The binder covered a patch of a YopX protein domain-containing protein from Maribacter sp., where strands bearing aromatic side chains lay between exposed loops and a short, acidic stretch of helix. The starting design, a 71-residue minibinder, met this surface mainly with its second and fourth helices. All structures and binding outcomes described here were predicted by computation, and none was measured experimentally.

Target sequence: MKSQELRIGNWVDFEYGETERTYGFETQIEDAEDLVQIEHGNMKCRAIPLTKEWLEKFGFVKKTHSYTKDRISIKEQRKGYYFYHTGMEIKYVHQVQNLYYALTNEELTLKDETVIKD

Starting binder sequence: SRDLERKFRSAKNVQQVVGIVVRAVQEEGYDLEDALRLLERMAEEDPENAMMYKISVRLAREYSRAMEAQQ

The predicted pose of the binder on its target:
Amino acid sequence: MKSQELRIGNWVDFEYGETERTYGFETQIEDAEDLVQIEHGNMKCRAIPLTKEWLEKFGFVKKTHSYTKDRISIKEQRKGYYFYHTGMEIKYVHQVQNLYYALTNEELTLKDETVIKD
Amino acid sequence: SRDLERKFRSAKNVQQVVGIVVRAVQEEGYDLEDALRLLERMAEEDPENAMMYKISVRLAREYSRAMEAQQ
């Protein structure tokens, strides 16, 4: 995952710990300084795999074979999630955030704001 | 303490600083806010590493809140 793929507000899995024993926790990119530190290798983050739980937390509603929010439909197939109109695979949480922003000019937010880490 | 401050001074990135905080609190009996105040003082005294310490304070605090919310 490259820093150019990321925007302020994107969810990522922050790595912390020592050389042999590292852990992660999910957090949001807060500002441009975070992006600078990620670019320079001083702050290491991994992409979060997209799941139905994440889509539901963002307010997507389950249909027969898809998850839909506003004008965006994401097909669920046995190997992953795909943007309905193009068939492009969406692998990661930050990718759905950026797709939603590109199409609506609004940021995805957590449905209840009470689910901080999942 | 002097031991904790020495560990922070040896750290080279945000990943390592946050790791030191989490271990100190979970395994070594340090109080979280004491460790974070130490990092804030270190940020004031070391402009070259200040951003590393400041981001680490924010992330360590976020981590702690997330763990409490899971209870």

Each step edited the best binder so far, the incumbent, and was compared with it.

## Step 1: the start of helix 2

With N13L and V14W, the modelled interface deteriorated sharply. The binder's loop residue Asn13 had rested on target Asn42, while Val14 had packed against target Phe14, Asn42 and Met43 and formed a backbone hydrogen bond with Asn42. The variant could not be placed reliably on the target. Tryptophan was plausibly too large for the valine's site, although the edits were not separated.

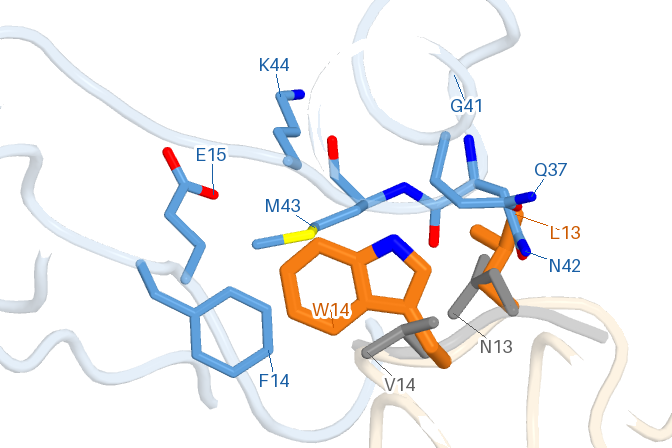
V14W and N13L, with the variant laid onto the earlier pose near target Phe14, Asn42 and Met43; old side chains are gray, new ones orange and target residues blue. Each close-up shows one of several predicted models, with close polar atoms joined by dashes; the description keeps to bonds found in a majority of the models.

## Step 2: helices 1 and 4

K7R and M51A gave stronger predicted binding, and both were carried forward. Binder Arg7 grazed target Glu18, whereas the lysine had made no lasting contact. Ala51 still packed against target Glu33, as the methionine had, and binder Ile20 and Ile55 gained contacts with target Glu18 and Glu33, respectively. The smaller side chain may have let helix 4 settle closer, but either edit could have supplied the gain.

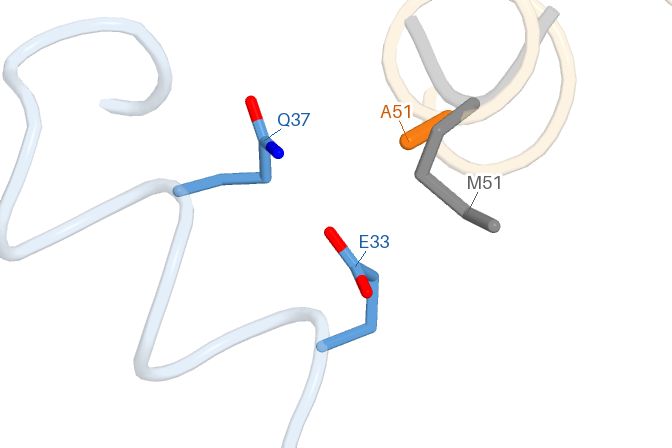
M51A beside target Glu33 and Gln37.

## Step 3: helices 2 and 4

Q15K, A51L and Q70E together were predicted to destabilize the complex. Binder Lys15 kept the glutamine's backbone hydrogen bond to target Gly17 and its packing on Tyr16, but traded target Glu15 for Thr22 and Lys44, a possible source of charge repulsion. Leu51 reached target Gln37 as well as Glu33, while Glu70 lost a marginal contact with target Ile116. Binder Ile55 and Leu59 also parted from target Glu33 and Thr27, respectively, suggesting that helix 4 sat less well.

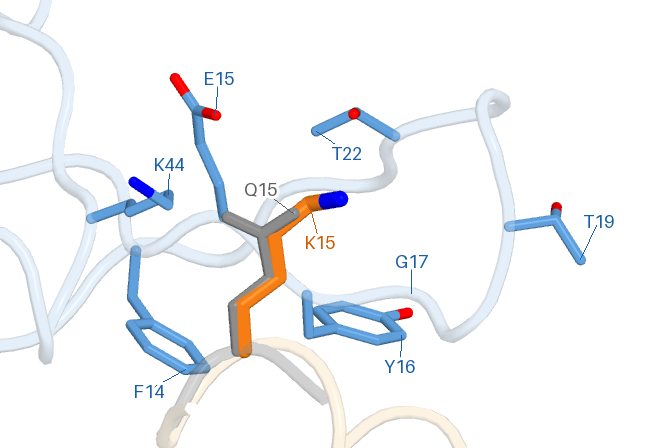
Q15K among target Glu15, Tyr16, Gly17, Thr22 and Lys44.

## Step 4: positions 15 and 69

The variant carrying Q15E and A69K was expected to be a much weaker binder. Its Glu15 retained the bond to target Gly17, packed against target Phe14, Tyr16 and Lys44, and hydrogen-bonded to the Lys44 backbone. Lys69 lost only the alanine's faint contact with target Ile116. These contacts did not explain the decline, though confining a carboxylate near an acidic surface may have been costly.

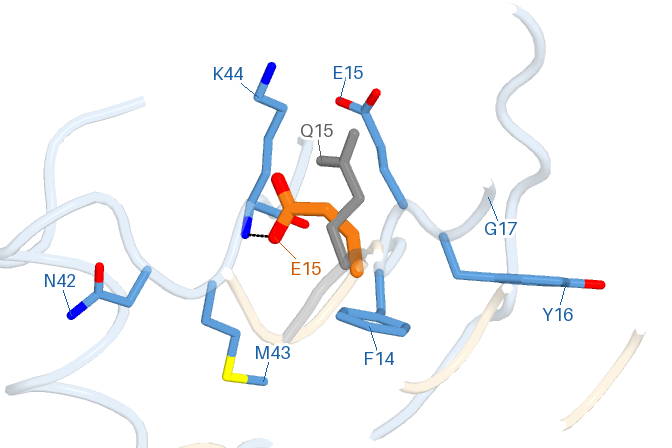
Q15E near target Phe14, Tyr16, Gly17 and Lys44.

## Step 5: position 3

D3E left predicted binding essentially unchanged, and the incumbent was kept. Neither acidic side chain engaged the target from this position in helix 1, so the extra methylene group apparently had nothing to act on.

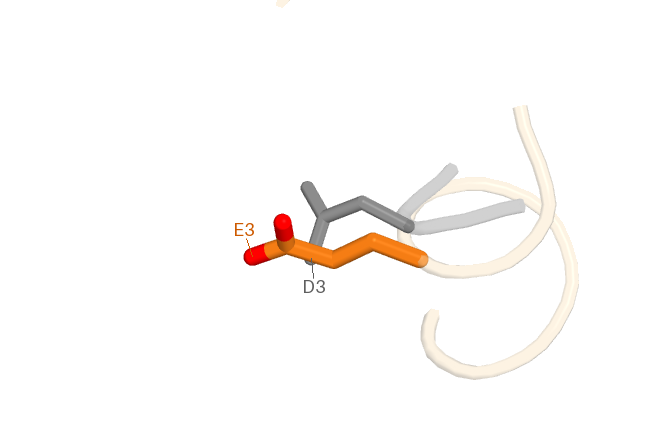
D3E, with no target residue close enough to be drawn.

## Step 6: position 62

After E62T, the modelled interface was about as good as before, and the edit was not retained. Glu62 in binder helix 4 had packed on target Phe25 and hydrogen-bonded to Thr27, but lay near the like-charged target Glu30. Threonine kept only the Phe25 packing, and binder Leu59 also lost contact with Thr27. Relief of repulsion may have offset these losses.

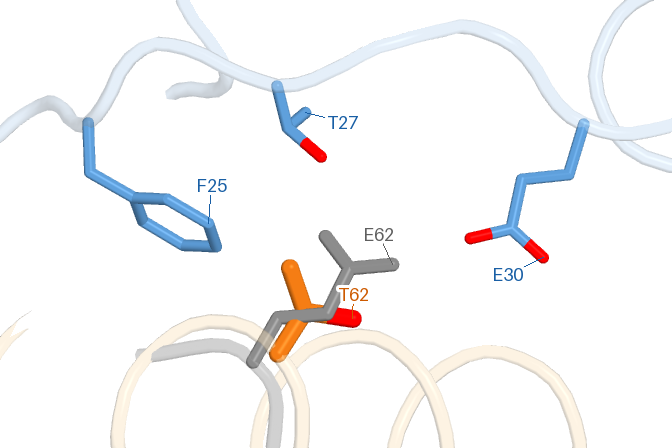
E62T beside target Phe25, Thr27 and Glu30.

## Step 7: position 27

E27V had no appreciable effect on predicted binding and was set aside. Glu27 in binder helix 2 had formed a salt bridge with target Arg21 in the starting design, but had no persistent contact in the incumbent. Valine made none either.

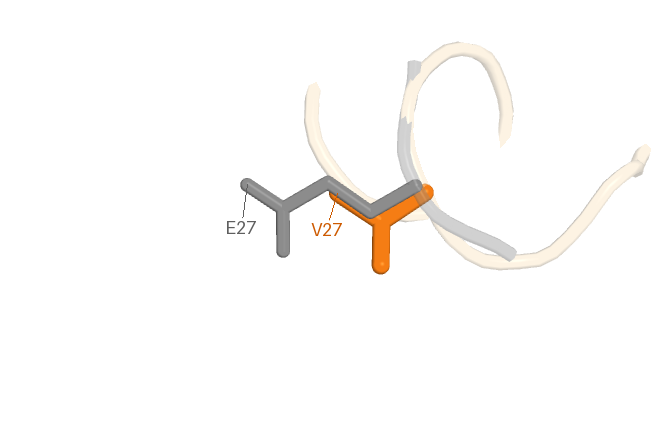
E27V, with no target residue within drawing range.

## Step 8: position 14

V14N was predicted to destabilize the complex. Binder Asn14 preserved the packing on target Phe14, Asn42 and Met43 and the backbone bond to Asn42, and binder Leu59 even gained a contact with Met43. The likely cost was chemical: a polar amide gave up water to sit against phenylalanine and methionine, which better suited valine.

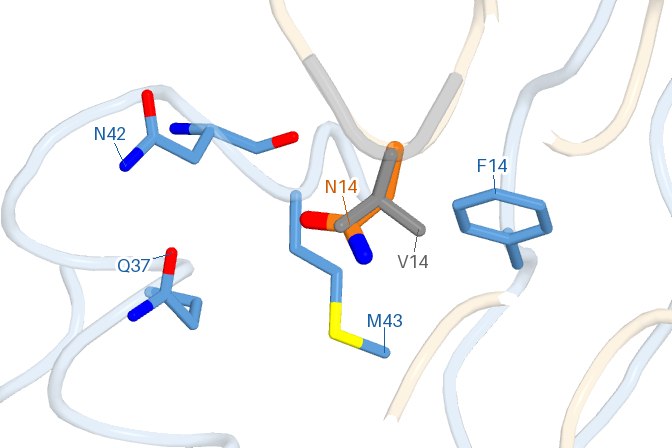
V14N against target Phe14, Asn42 and Met43.

## Step 9: the end of helix 4

Predicted binding was weaker with E62G, Y63F and Q70M. Binder Gly62 scarcely reached target Phe25 and lost the hydrogen bond to Thr27. Phe63 still packed on target Tyr16 and Phe25, but lacked the hydroxyl needed for the tyrosine's hydrogen bond to Tyr16. Met70 lost the slight contact with target Ile116. Reduced packing, lost hydrogen bonds and glycine's poor helix propensity could all have contributed.

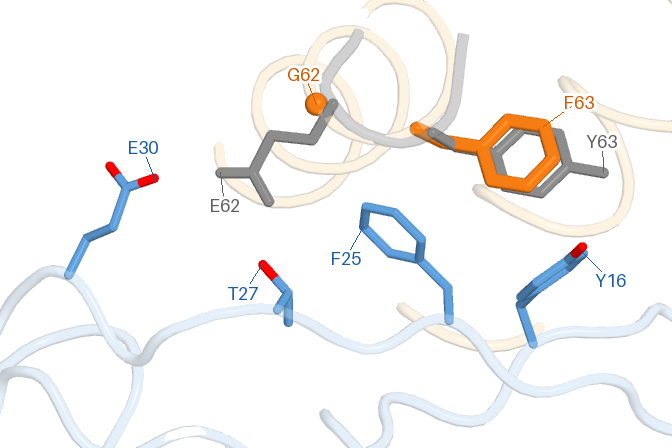
Y63F and E62G near target Tyr16, Phe25, Thr27 and Glu30.

## Step 10: helices 3 and 4

With M42L, Y63H and A66L, the modelled interface improved, and this variant became the incumbent. Binder Leu66 packed on target Phe25, which the alanine had not reached. His63 preserved the tyrosine's hydrogen bond to target Tyr16 and its packing on Tyr16 and Phe25, while binder Glu62 no longer lay close to target Glu30. Position 42, in binder helix 3, stayed off the interface. Added hydrophobic cover for Phe25 was a plausible explanation, but no edit was tested alone.

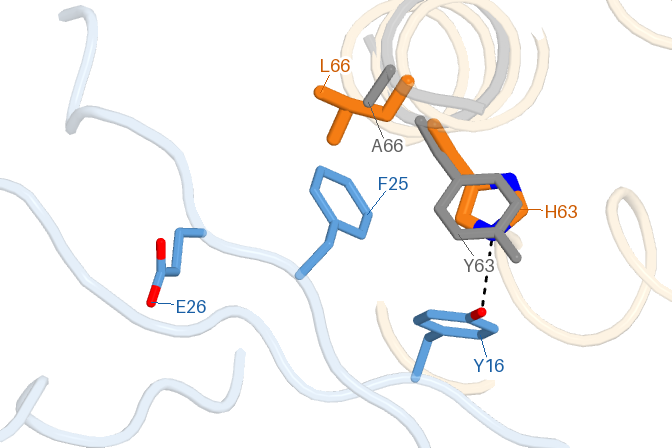
Y63H and A66L beside target Tyr16 and Phe25.

## Step 11: positions 15 and 18

Q15R and V18L made predicted binding far weaker. Binder Arg15 added packing on target Glu15 and hydrogen bonds to the backbone of target Gly17 and Thr19. Leu18 extended the valine's contacts with target Phe14 and Tyr16 to Phe25. However, binder Ile55 lost touch with target Glu33, so the larger side chains on helix 2 may have disturbed the fit of helix 4.

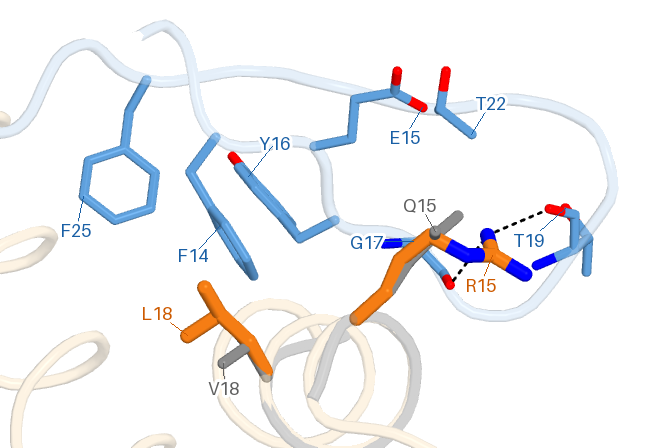
Q15R and V18L near target Phe14, Glu15, Tyr16, Gly17, Thr19 and Phe25.

## Step 12: position 15

Q15L alone was predicted to destabilize the complex substantially. The leucine kept the backbone bond to target Gly17 and the packing on Tyr16, and added contacts with target Glu15, Met43 and Lys44. Binder Glu62 lost its hydrogen bond to target Thr27, though step 6 had tolerated that loss. Since charged and now hydrophobic replacements had all appeared in poorer variants, crowding at binder position 15 was a possible common cause.

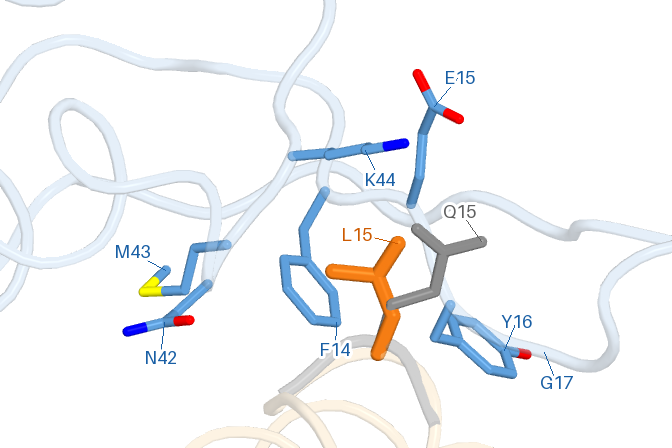
Q15L among target Glu15, Tyr16, Gly17, Met43 and Lys44.

## Step 13: positions 55 and 62

The design with I55V and E62D was expected to be a weaker binder. Ile55 in binder helix 4 had spanned target Glu33, Gln37 and Met43, whereas valine reached only Glu33, and binder Leu59 picked up a contact with Met43. Asp62 kept its interactions with target Phe25 and Thr27 but brought negative charge near target Glu30 again. Thinner packing, repulsion or both could have been responsible.

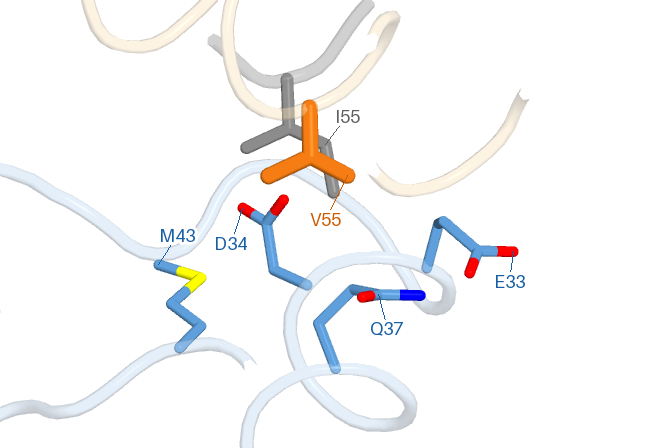
I55V beside target Glu33, Asp34, Gln37 and Met43.

## Step 14: positions 18, 20 and 51

The modelled interface deteriorated markedly with V18L, I20K and A51R. Binder Arg51 formed a salt bridge with target Glu33, but Lys20 only brushed target Glu18, on which the isoleucine had packed. As in step 11, Leu18 reached target Phe25 and binder Ile55 lost Glu33. The recurrence cast suspicion on V18L without isolating it. Ile55 had also lost that contact in step 3, so bulk at position 51 was another candidate.

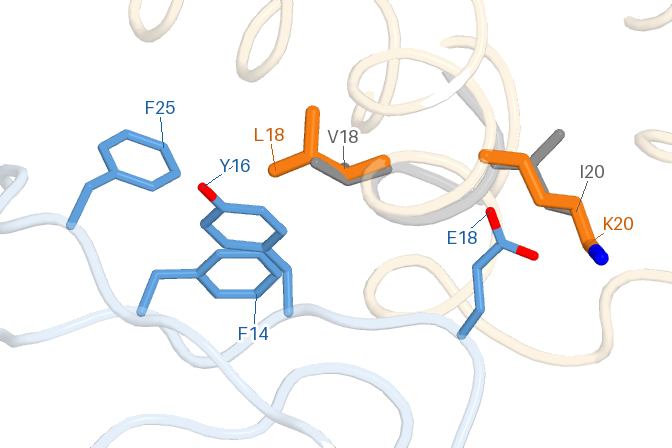
V18L and I20K near target Phe14, Tyr16, Glu18 and Phe25.

## Step 15: position 15

Q15G was predicted to stabilize the complex and was carried forward. Binder Gly15 gave up the glutamine's packing on target Tyr16 but retained the backbone hydrogen bond to target Gly17. Removing the side chain probably let the two backbones meet with less crowding, consistent with the poorer results of variants carrying lysine, glutamate, arginine or leucine here.

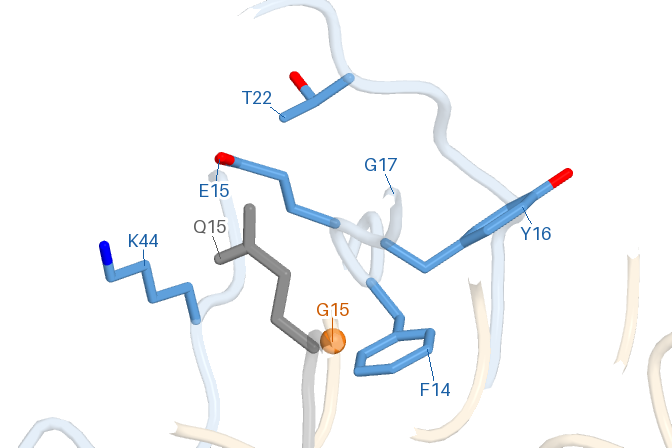
Q15G beside target Glu15, Tyr16 and Gly17.

## Step 16: position 63

With H63R, predicted binding stayed about the same, so histidine remained. Binder Arg63 reproduced both the hydrogen bond to target Tyr16 and the packing on Tyr16 and Phe25. The position appeared to accept different side chains that combined a flat surface with a hydrogen-bonding group.

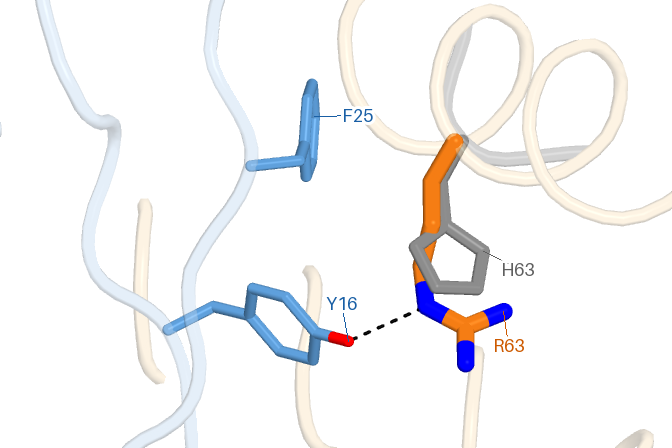
H63R against target Tyr16 and Phe25.

## Step 17: positions 7 and 59

R7F and L59H produced what was expected to be a far weaker binder. In this incumbent, Arg7 had formed a salt bridge with target Glu18, whereas phenylalanine made no stable contact. Leu59 had packed on target Phe14, Phe25 and Thr27. His59 kept Phe14, shifted toward target Met43 and hydrogen-bonded to target Tyr16 and Asp34.

Binder Gln16, Ile55 and Arg58 gained contacts with target Thr19, Asp34 and Asp31, respectively, but Val14 and Val18 lost target Phe14, and Val22 lost target Tyr16. The polar ring seemed to have disrupted the hydrophobic center, although the missing salt bridge may also have mattered.

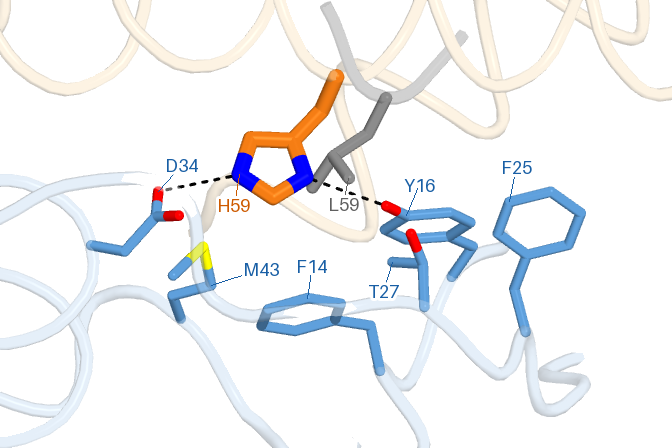
L59H among target Phe14, Tyr16, Phe25, Thr27, Asp34 and Met43.

## Step 18: positions 14, 19 and 62

V14W, G19K and E62W were predicted to destabilize the complex severely. No dependable binding arrangement emerged, so new contacts could not be assigned. Binder Val14 had packed against target Phe14, Asn42 and Met43, Gly19 had skimmed target Tyr16, Gly17 and Glu18, and Glu62 had engaged target Phe25 and Thr27. All the edits added bulk at the interface, suggesting steric conflict, and V14W had accompanied the same result in step 1.

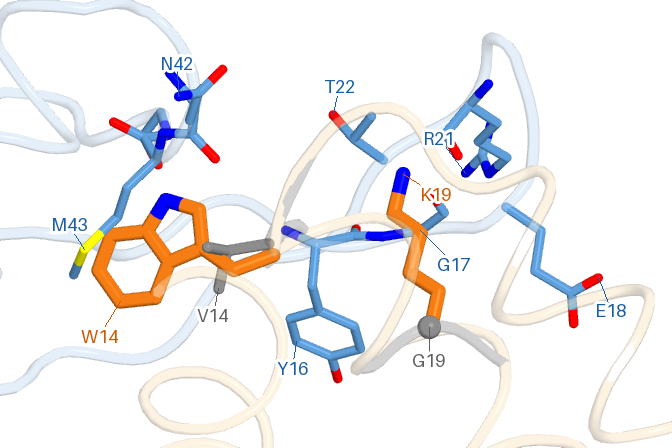
V14W and G19K, with the variant laid onto the earlier pose near target Tyr16, Gly17, Glu18, Asn42 and Met43.

## Resulting design and target preferences

The best design came from step 15 and carried K7R, Q15G, M42L, M51A, Y63H and A66L. Its interface was modelled with confidence, and its predicted binding was much stronger than that of the starting design.

Final binder sequence: SRDLERRFRSAKNVGQVVGIVVRAVQEEGYDLEDALRLLERLAEEDPENAAMYKISVRLAREHSRLMEAQQ

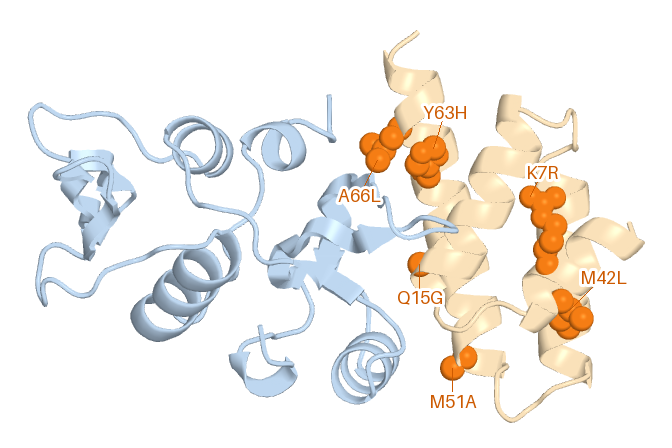
The whole final complex, with the target in pale blue, the binder in pale orange and side chains that differ from the start as orange spheres.

The predictions favored closely fitted hydrophobic cover for target Phe14, Tyr16, Phe25 and Met43, supplied by valines at binder positions 14, 18 and 22, isoleucine at 55 and leucines at 59 and 66. Backbone hydrogen bonds joined binder positions 14 and 15 to target Asn42 and Gly17. The clearest preferences, established by single edits, were valine over asparagine at 14 and glycine over glutamine or leucine at 15.

Around this center, the favored binder had a small residue at 51 facing target Glu33, a side chain at 62 that packed on target Phe25, and histidine or arginine at 63 to hydrogen-bond with target Tyr16. Binder Arg7 paired with target Glu18, and Arg58 with target Glu30 and Asp34, although neither was tested in isolation.

The predictions argued against polar residues at binder position 14 and bulky ones at 15. With less certainty, because the edits came in combination, they also disfavored enlarging 14, 18, 19 or 51, shortening 55, and making 59 polar. Additional contacts often accompanied weaker predicted binding, so the preferred side chains were those that fitted without displacing the surrounding packing.